# Mutating a minibinder against AMSH-like ubiquitin thioesterase 2

The target is AMSH-like ubiquitin thioesterase 2 from Arabidopsis thaliana, or possibly one domain of it.

Target sequence: MVTLSSPSPSLSCVENVTCKSSHVSRVLISGTDNINHGESSEAKILRDVHISERLLEDFTELARENTEKDLETCGTLAAFLERGIFYVTTLIIPKQESTSNSCQAMNEVEVFSIQNERELYPVGWIHTHPSQGCFMSSVDLHTHYSYQVMVPEAFAIVVAPTDSSKSYGIFKLTDPGGMEVLRGCSETGFHPHKEPEDGNPVYEHCSNVYKNSNLRFEIFDLR

Starting binder, 78 residues: MEIEMVVTEISPGEYEVVVRRRDGSERRERIRYDKNDPSAFLLAAMELVLIVREQTGLRVAEIIQESENRLRLYFEPR

Predicted complex (target, then binder):
């Protein structure tokens, strides 16, 4: 048997993963003295994210039974960070309640535990549109806002197997435009969002997510 | 352990965070998160873990869910 070892990430090389729109005070943990890296320069350059070339195929297969019943499936994507690149190494499929146009994760403390025991970053999520097109609904955008506040590089993958023009998309909220629209929105359920003041769309396709043929990933199917 | 953190949901979208260090010092803060997000409690907890990881380099040693509204986290050196 041949054992492949991935590049050994140095966990001692912890990089600052911060979002300028964070609603948590950084003083809480560090106190009043000398926050060496607490004040990071504003940077608009997103770090690259690598996903396995098998991710979409494997998720689609895991979701097949639900898709055949016109039910959504959702999962959480987690990564380690090494030398300025996020490597998505973990797909977690939580216990969940699904409809034809929604998916709600259950028992999310299991997802939290896996992510923390492995010191991973919650860089995204993935879900299916069994019969809908490849787009982000208003509810999806509110869900994604919470990820993108935590990790600026956060992305959402929509898998739409019946969309004749595009079977999947990888999206993020536009920043600052879409992020400001969602931050100011207290509406619930399906609803329209205002256009950002800068004229850009509310959300867009990610340009910093790359398929990596040498990247392996682990699946935690908690259903 | 070096840090003990307790996150308590006071009301939907509102959390009290208590951080106690090995030397017995204690700090607390109240934070708000979007109450319309069903995942808000664990998202808030995850953001706090990321901040601890960034500022101290400590790792999570133990996670205890004491109730639907209360998490206790222990951090230790790698």
């Amino acid at each position: 048997m041949v054992t492949l070892s991935s590049p050994s990430p140095s966990l001692s090389c912890v990089e600052n993963v911060t979002c300028k729109s964070s609603h948590v005070s950084r003083v809480l943990i560090s106190g009043t003295d000398n926050i060496n890296h607490g004040e990071s320069s504003e940077a608009k350059i997103l770090r690259d994210v690598h996903i396995s070339e098998r991710l979409l195929e494997d998720f689609t297969e895991l979701a097949r039974e639900n898709t055949e019943k016109d039910l959504e499936t959702c999962g959480t994507l987690a990564a380690f960070l090494e030398r300025g690149i996020f490597y998505v190494t973990t797909l977690i499929i939580p216990k969940q309640e699904s409809t034809s146009n929604s998916c709600q994760a259950m028992n999310e403390v299991e997802v939290f535990s896996i992510q923390n025991e492995r010191e991973l970053y919650p860089v995204g999520w993935i879900h299916t549109h069994p019969s809908q097109g490849c787009f982000m609904s208003s509810v999806d955008l509110h869900t994604h806002y919470s990820y993108q506040v935590m990790v600026p590089e956060a992305f959402a993958i929509v898998v739409a197997p019946t969309d004749s023009s595009k079977s999947y998309g990888i999206f993020k909220l536009t920043d600052p435009g879409g992020m400001e629209v969602l931050r100011g929105c207290s509406e619930t359920g399906f609803h329209p969002h205002k256009e950002p003041e800068d004229g850009n769309p509310v959300y867009e396709h990610c340009s910093n997510v790359y398929k990596n043929s040498n990247l392996r990933f682990e699946i935690f199917d908690l259903r | 352990m070096e840090i003990e953190m307790v996150v308590t949901e006071i009301s939907p979208g509102e959390y009290e965070v208590v951080v106690r260090r090995r030397d017995g010092s204690e700090r607390r803060e109240r934070i708000r998160y979007d109450k319309n997000d069903p995942s808000a409690f664990l998202l808030a907890a995850m953001e706090l873990v990321l901040i601890v990881r960034e500022q101290t380099g400590l790792r999570v040693a133990e996670i205890i869910q004491e109730s639907e509204n209360r998490l206790r986290l222990y951090f230790e050196p790698r």

The site spans two helical stretches of the target, Glu108 to Asn116 and His142 to Met150, with nearby strands and loops. The starting binder also touches the target's N-terminal segment. Every structure and every effect on binding here is computed, not measured.

Each round mutates the template, the best design so far. Mutated residues are always the binder's, and their contact partners are the target's.

## Round 1: Asp34Ser/Lys35Pro

What happens when Asp34Ser/Lys35Pro replaces two loop residues with no lasting target contact?

The result is a predicted loss. Ser34 hydrogen-bonds to His142 and touches Tyr145, and Pro35 meets Ser186. Contacts lost along the binder's helix may outweigh these additions.

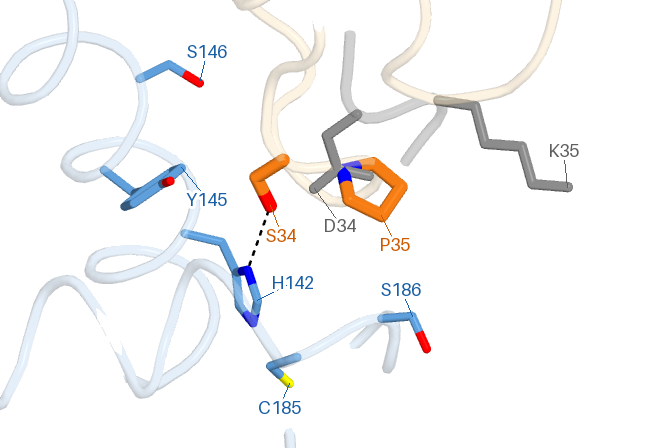
Asp34Ser/Lys35Pro near His142, Tyr145 and Ser186, with old side chains gray, new ones orange and target residues blue. Dashes in these pictures mark polar contacts in a single prediction; the description keeps to bonds found in a majority of the models.

## Round 2: Tyr33Gln/Met46Arg/Glu47Asp

Loop residue Tyr33 touches target His23. In the helix, Met46 lies against Phe112, Asn116, Pro122 and Met150, and Glu47 contacts Ser22, Val24 and Met150. How does Tyr33Gln/Met46Arg/Glu47Asp fare?

It brings a large predicted loss. The binder shifts, with Arg46 hydrogen-bonding to Gln115 and Asp47 to Ser21 and Ser22. A charge in Met46's largely nonpolar niche is a plausible cause, though not tested alone.

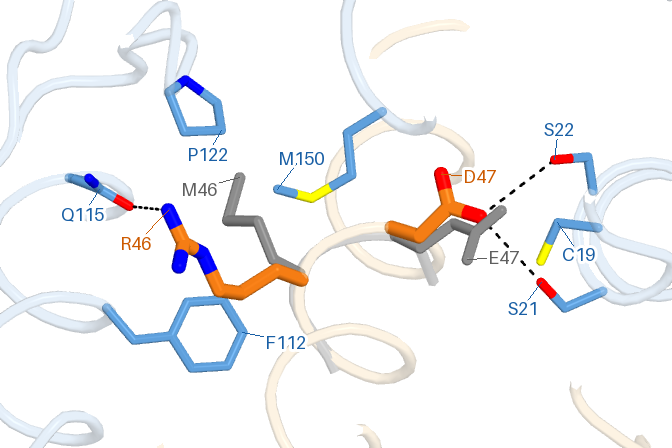
Met46Arg/Glu47Asp with target Ser21, Ser22, Phe112 and Gln115.

## Round 3: Tyr33Gln/Glu47Gln

What if Tyr33Gln/Glu47Gln replaces the ring beside target His23 and the acid bonded to target Ser22?

The prediction is about level, so the template stays. In a shifted pose, Gln33 finds Ile29, while Gln47 bonds to Ser30's backbone and keeps Met150, apparently an even trade.

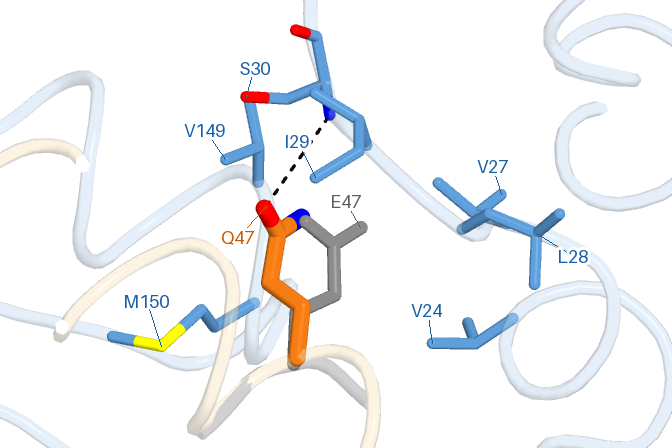
Glu47Gln with target Ser30 and Met150.

## Round 4: Tyr33Gln/Leu42Phe

Helix residue Leu42 rests on Glu108 and Phe112, and Tyr33 on His23. What does Tyr33Gln/Leu42Phe do?

This is a predicted gain and becomes the template. Phe42 keeps both partners and adds Val109, while Gln33 only grazes the target. The ring may cover this helix better, but the pair shares the credit.

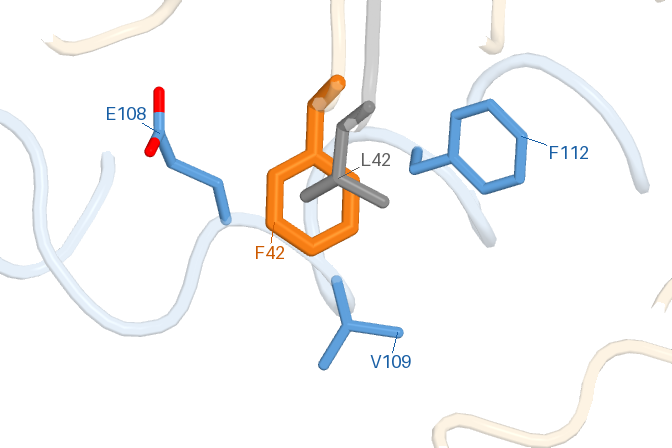
Leu42Phe with target Glu108, Val109 and Phe112.

## Round 5: Val19Ile/Asn36Thr/Gln55Asp

Strand residue Val19 touches Leu28, loop residue Asn36 contacts His142, Glu187 and Thr188, and helix residue Gln55 meets Ile29. What follows from Val19Ile/Asn36Thr/Gln55Asp?

Predicted binding hardly changes, and the template stands. Ile19 keeps Leu28 and Thr36 disengages, perhaps offset by a salt bridge from Asp55 to target Arg26.

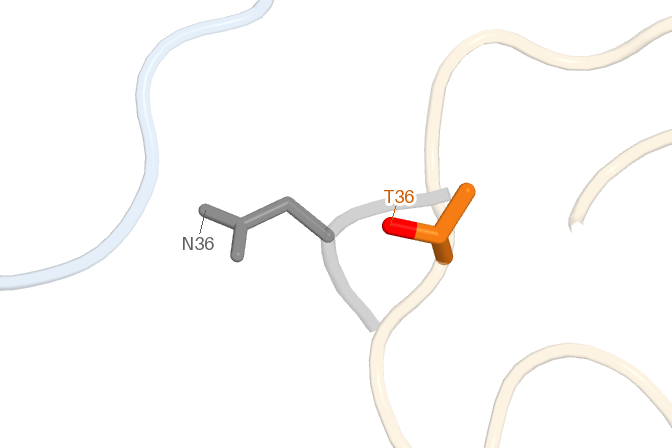
Asn36Thr, with the old binder laid onto the new pose and no target residue close enough to draw.

## Round 6: Glu47Gln/Ile63Val

Glu47 now bonds to Ser21 and touches Met150, while strand residue Ile63 covers Phe112 and Ser113. Where does Glu47Gln/Ile63Val lead?

It leads to a predicted loss. Gln47 retains only Met150 and the shorter Val63 only Phe112, so either missing contact could contribute.

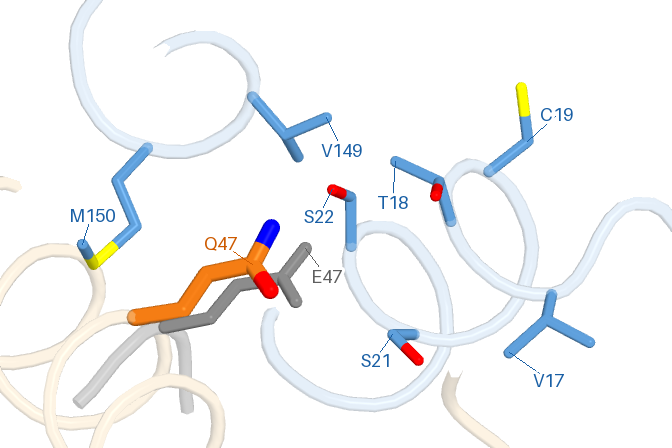
Glu47Gln with target Ser21 and Met150.

## Round 7: Leu43Phe

Helix residue Leu43 sits against Ser146, Tyr147 and Met150. What does Leu43Phe change?

Very little is predicted to change, and leucine stays. Phe43 has the same partners, suggesting that extra bulk buys nothing here.

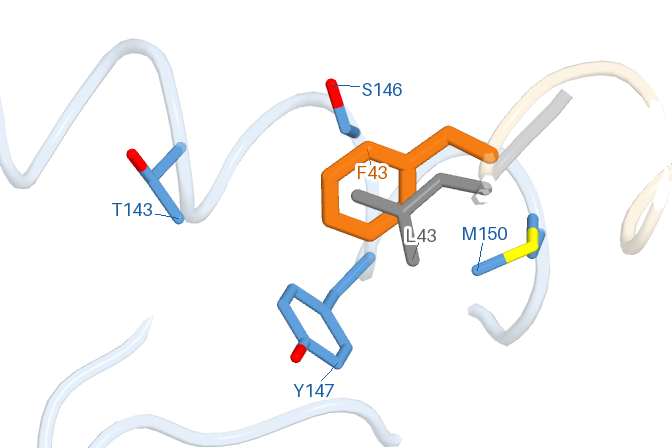
Leu43Phe with target Ser146, Tyr147 and Met150.

## Round 8: Glu47Ser/Leu71Phe

Glu47 contacts Ser21 and Met150, and strand residue Leu71 leans on Phe112. How does Glu47Ser/Leu71Phe compare?

A predicted loss follows. The binder moves, Ser47 keeps Met150 without the Ser21 bond, and Phe71 still meets Phe112. The lost bond or crowding by the ring could be responsible.

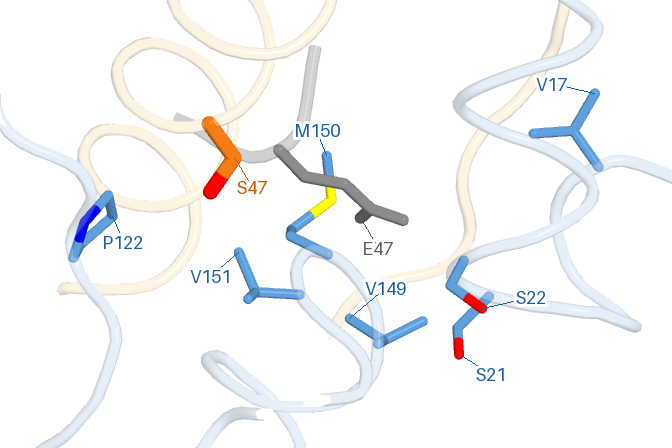
Glu47Ser with target Ser21 and Met150.

## Round 9: Phe42Tyr/Ile63Val/Glu68Asp

Phe42 covers Glu108, Val109 and Phe112, Ile63 touches Phe112 and Ser113, and loop residue Glu68 has no steady partner. What comes of Phe42Tyr/Ile63Val/Glu68Asp?

Neither gain nor loss is predicted, and none is kept. Tyr42 gives up Phe112, Val63 gives up Ser113, and Asp68 remains free. In this combination, another aromatic ring seems acceptable at position 42.

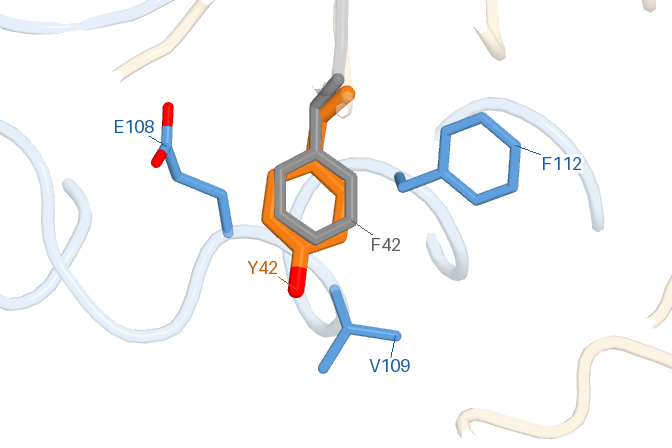
Phe42Tyr with target Glu108, Val109 and Phe112.

## Round 10: Ile51Ser/Thr56Leu

Late in the helix, Ile51 touches Ser22, Ser25 and Ile29, and Thr56 grazes Ile29. What does Ile51Ser/Thr56Leu bring?

The prediction is a near tie, leaving the template in place. The binder repositions, and Leu56 settles on Ile29 and Ser30, possibly compensating for Ser51's faint contacts.

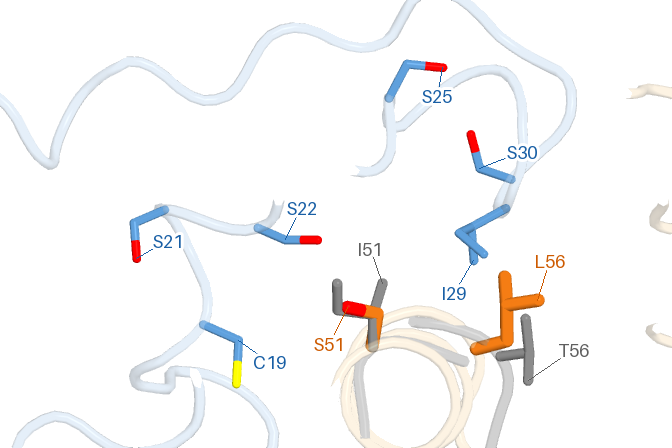
Ile51Ser/Thr56Leu with target Ser22, Ile29 and Ser30.

## Round 11: Leu71Ala

What happens when Leu71Ala shortens a strand side chain that rests on Phe112?

The predicted loss is large. Ala71 makes no lasting contact, and the pose changes. This lone mutation suggests that nonpolar bulk reaching Phe112 helps seat the binder.

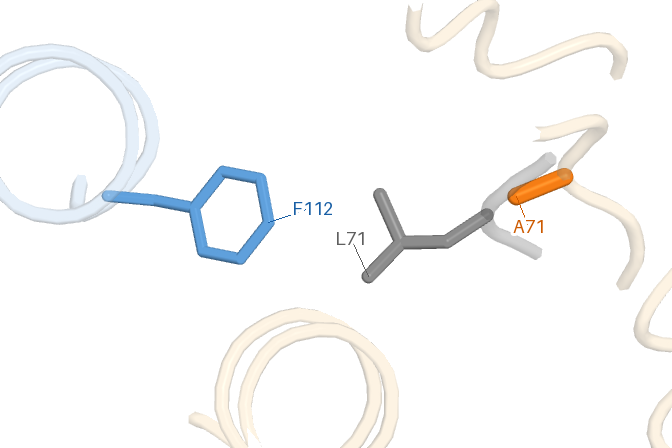
Leu71Ala with target Phe112.

## Round 12: Ile10Val/Met46Arg/Leu48Ala

Strand residue Ile10 has no steady partner. In the helix, Met46 contacts Phe112, Gln115, Asn116, Pro122 and Met150, and Leu48 brushes Ile29. How does Ile10Val/Met46Arg/Leu48Ala turn out?

It gives a large predicted loss. In an altered pose, Ala48 meets Val24, and Arg46 bonds to Asn116 and Leu120's backbone but leaves Met150. As in round 2, hydrogen bonds may not repay burying a charge, although the accompanying mutations could matter.

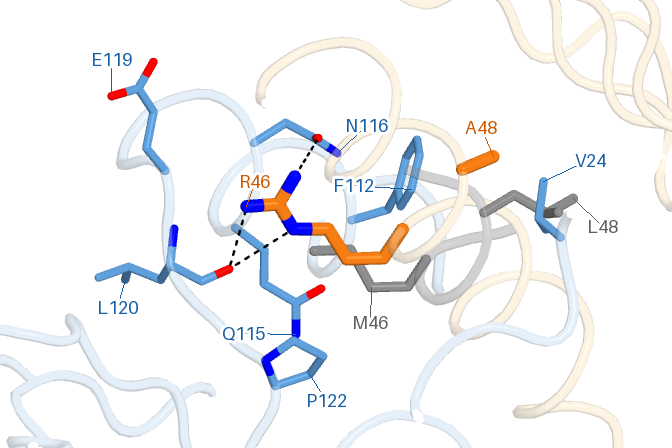
Met46Arg/Leu48Ala with target Val24, Phe112, Asn116 and Leu120.

## Round 13: Arg27Ile/Arg28Tyr

Strand residues Arg27 and Arg28 only skim the area around target Leu28. What is the effect of Arg27Ile/Arg28Tyr?

Predicted binding holds steady, and the arginines stay. Ile27 meets target Leu28 and Tyr28 meets Cys13, but binder Val17 and Val19 release Leu28, so packing seems merely redistributed.

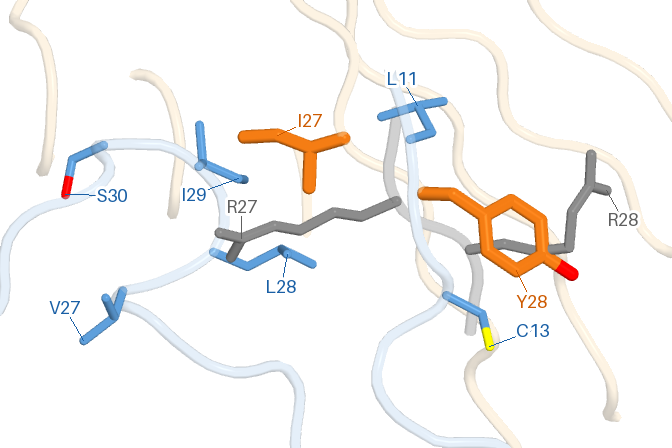
Arg27Ile/Arg28Tyr with target Cys13 and Leu28.

## Round 14: Ser39Arg/Glu47Lys

Loop residue Ser39 hydrogen-bonds to Glu108, and Glu47 to Ser21. What if Ser39Arg/Glu47Lys makes both positive?

The outcome is a predicted loss. As the binder shifts, Arg39 touches Thr143 and bonds to Tyr147 instead of pairing with Glu108, and Lys47 keeps only Met150. Losing the original bonds may be the cost.

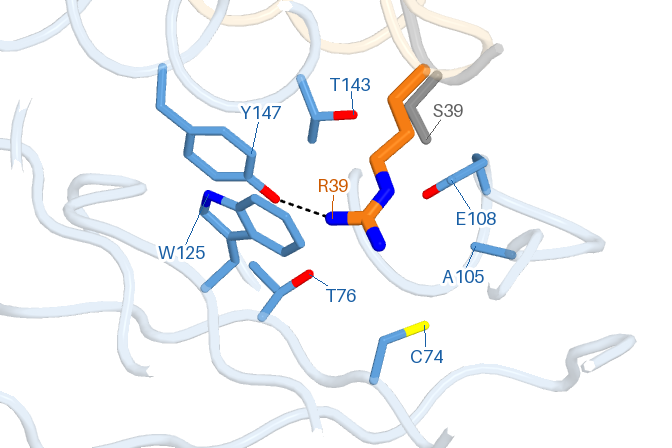
Ser39Arg with target Glu108, Thr143 and Tyr147.

## Round 15: Arg28Ile/Glu47Ile/Ile51Asn

Arg28 brushes target Leu28, Glu47 contacts Ser21 and Met150, and Ile51 touches Ser22, Ser25 and Ile29. How does Arg28Ile/Glu47Ile/Ile51Asn do?

A loss is predicted. Ile47 lies against Pro122, Met150 and Val151 in a new pose, but Ile28 detaches and Asn51 makes only glancing contact. Looser packing on the N-terminal segment may contribute.

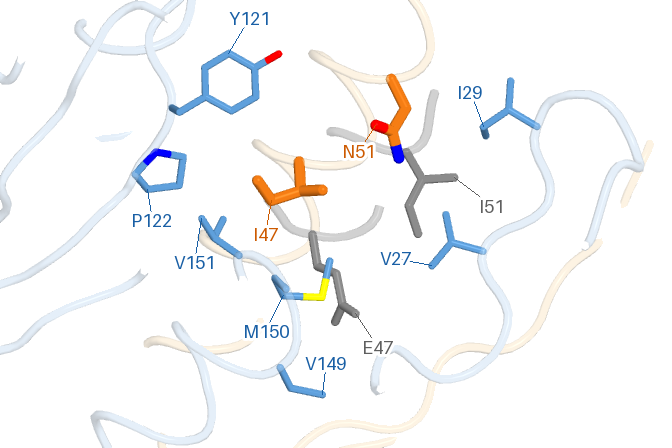
Glu47Ile/Ile51Asn with target Ile29, Pro122, Met150 and Val151.

## Round 16: Leu43Ala

What happens when Leu43Ala trims the helix side chain facing Ser146, Tyr147 and Met150?

A slight predicted gain makes this the template. Ala43 touches only Met150, and the binder shifts. A small residue may allow a better seating, though phenylalanine's neutral result argues against simple crowding.

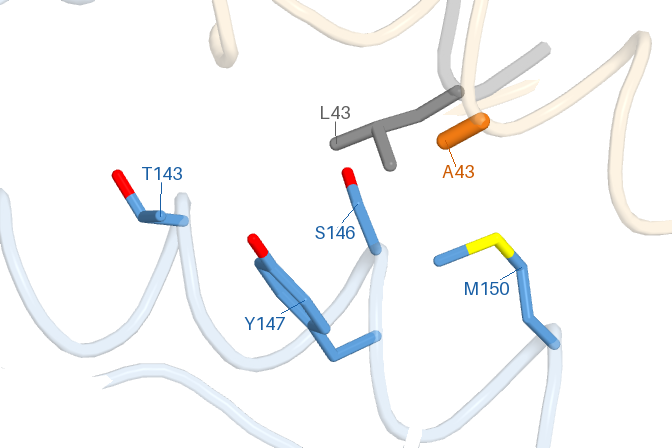
Leu43Ala with target Ser146, Tyr147 and Met150.

## Round 17: Arg32Glu/Asp37Asn/Glu47Gln

Strand residue Arg32 lacks a steady partner, loop residue Asp37 bonds to Ser146, and Glu47 now touches only Met150. What does Arg32Glu/Asp37Asn/Glu47Gln yield?

It yields a slight predicted gain, and all three enter the template. Glu32 stays free, Asn37 keeps the bond, and Gln47 grazes Val149 and Met150. The pose adjusts, and binder Gln33 also bonds to Ser146. Neutral amides may suit this surface, but no mutation is isolated.

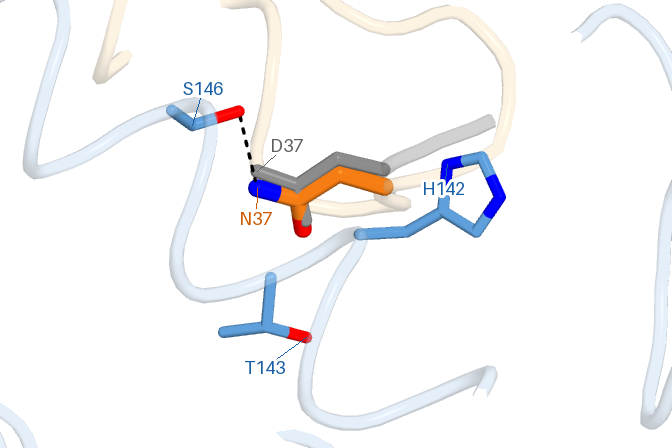
Asp37Asn with target His142, Thr143 and Ser146.

## Round 18: Arg27Gln/Ile51Ala

In this template, neither strand residue Arg27 nor helix residue Ile51 holds a target contact. What about Arg27Gln/Ile51Ala?

The prediction is essentially unchanged, so neither is kept. With the binder repositioned, Gln27 bonds to Ile29's backbone and Ala51 touches target Arg26. These N-terminal contacts appear to add little.

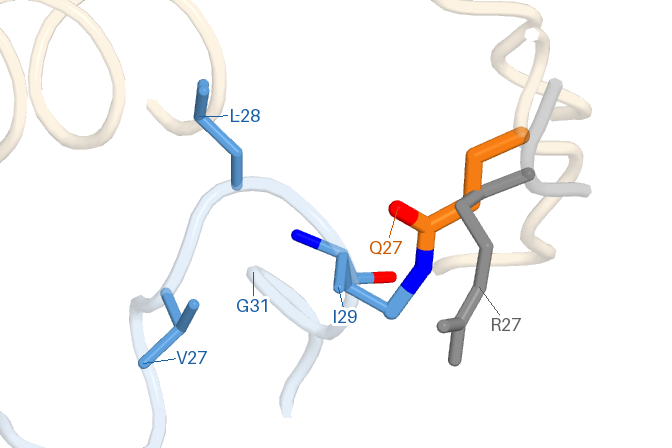
Arg27Gln with target Leu28 and Ile29.

## Round 19: Phe42Val

Phe42 lies across Glu108, Val109 and Phe112. What follows when Phe42Val removes its ring?

This is a predicted loss, and phenylalanine stays. Val42 has the same partners but probably covers them less fully, and valine generally suits helices less well. Binder Gln33 also loses Ser146.

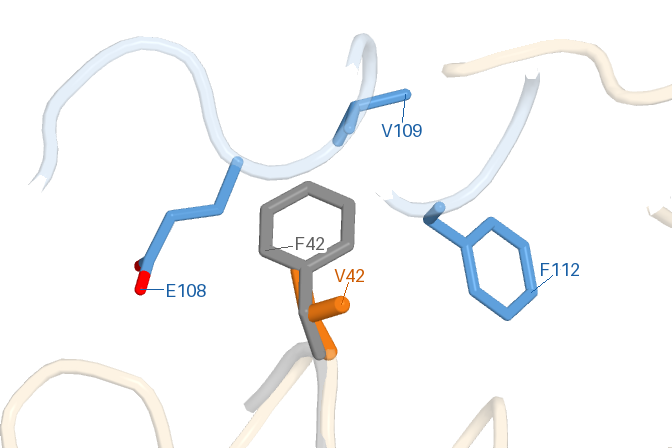
Phe42Val with target Glu108, Val109 and Phe112.

## The resulting design

The overall best is the round 17 template, Arg32Glu/Tyr33Gln/Asp37Asn/Leu42Phe/Leu43Ala/Glu47Gln. It shows a large predicted gain over the start, with a confidently modelled interface.

Final sequence: MEIEMVVTEISPGEYEVVVRRRDGSERRERIEQDKNNPSAFFAAAMQLVLIVREQTGLRVAEIIQESENRLRLYFEPR

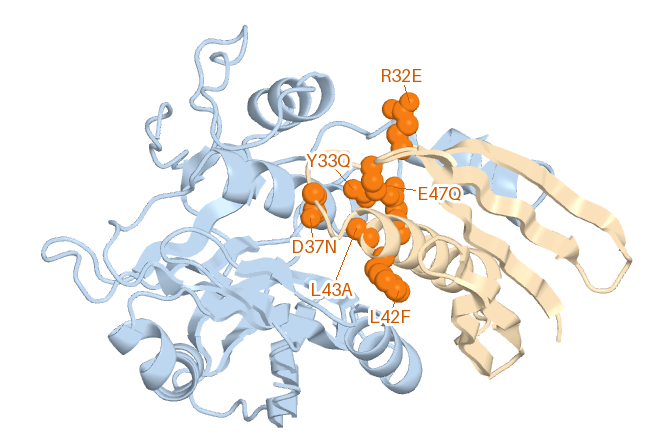
The final complex, with the target pale blue, the binder pale orange and side chains that differ from the start as orange spheres.

## What does this target want from a binder?

The predictions favor nonpolar cover around target Phe112, supplied by binder Phe42, Ala45, Met46, Ile63, Leu71 and Leu73. Single mutations support an aromatic ring at 42, leucine at 71 and, slightly, alanine at 43. Binder Met46 and Leu50 extend this cover to target Pro122 and Met150.

At the rim, the favored design is polar. Binder Gln33 and Asn37 bond to Ser146, Asp34 to His142, Ser39 to Glu108, and Arg53 to Asn116 and nearby backbone, while Arg78 pairs with Glu119. None of these is tested alone.

The predictions argue against shrinking Phe42 or Leu71 and, from combined mutations only, against arginine at 39 or 46 and against Asp34Ser/Lys35Pro. They give little reason to pursue the target's N-terminal segment, whose contacts vary between poses and are absent from the final interface.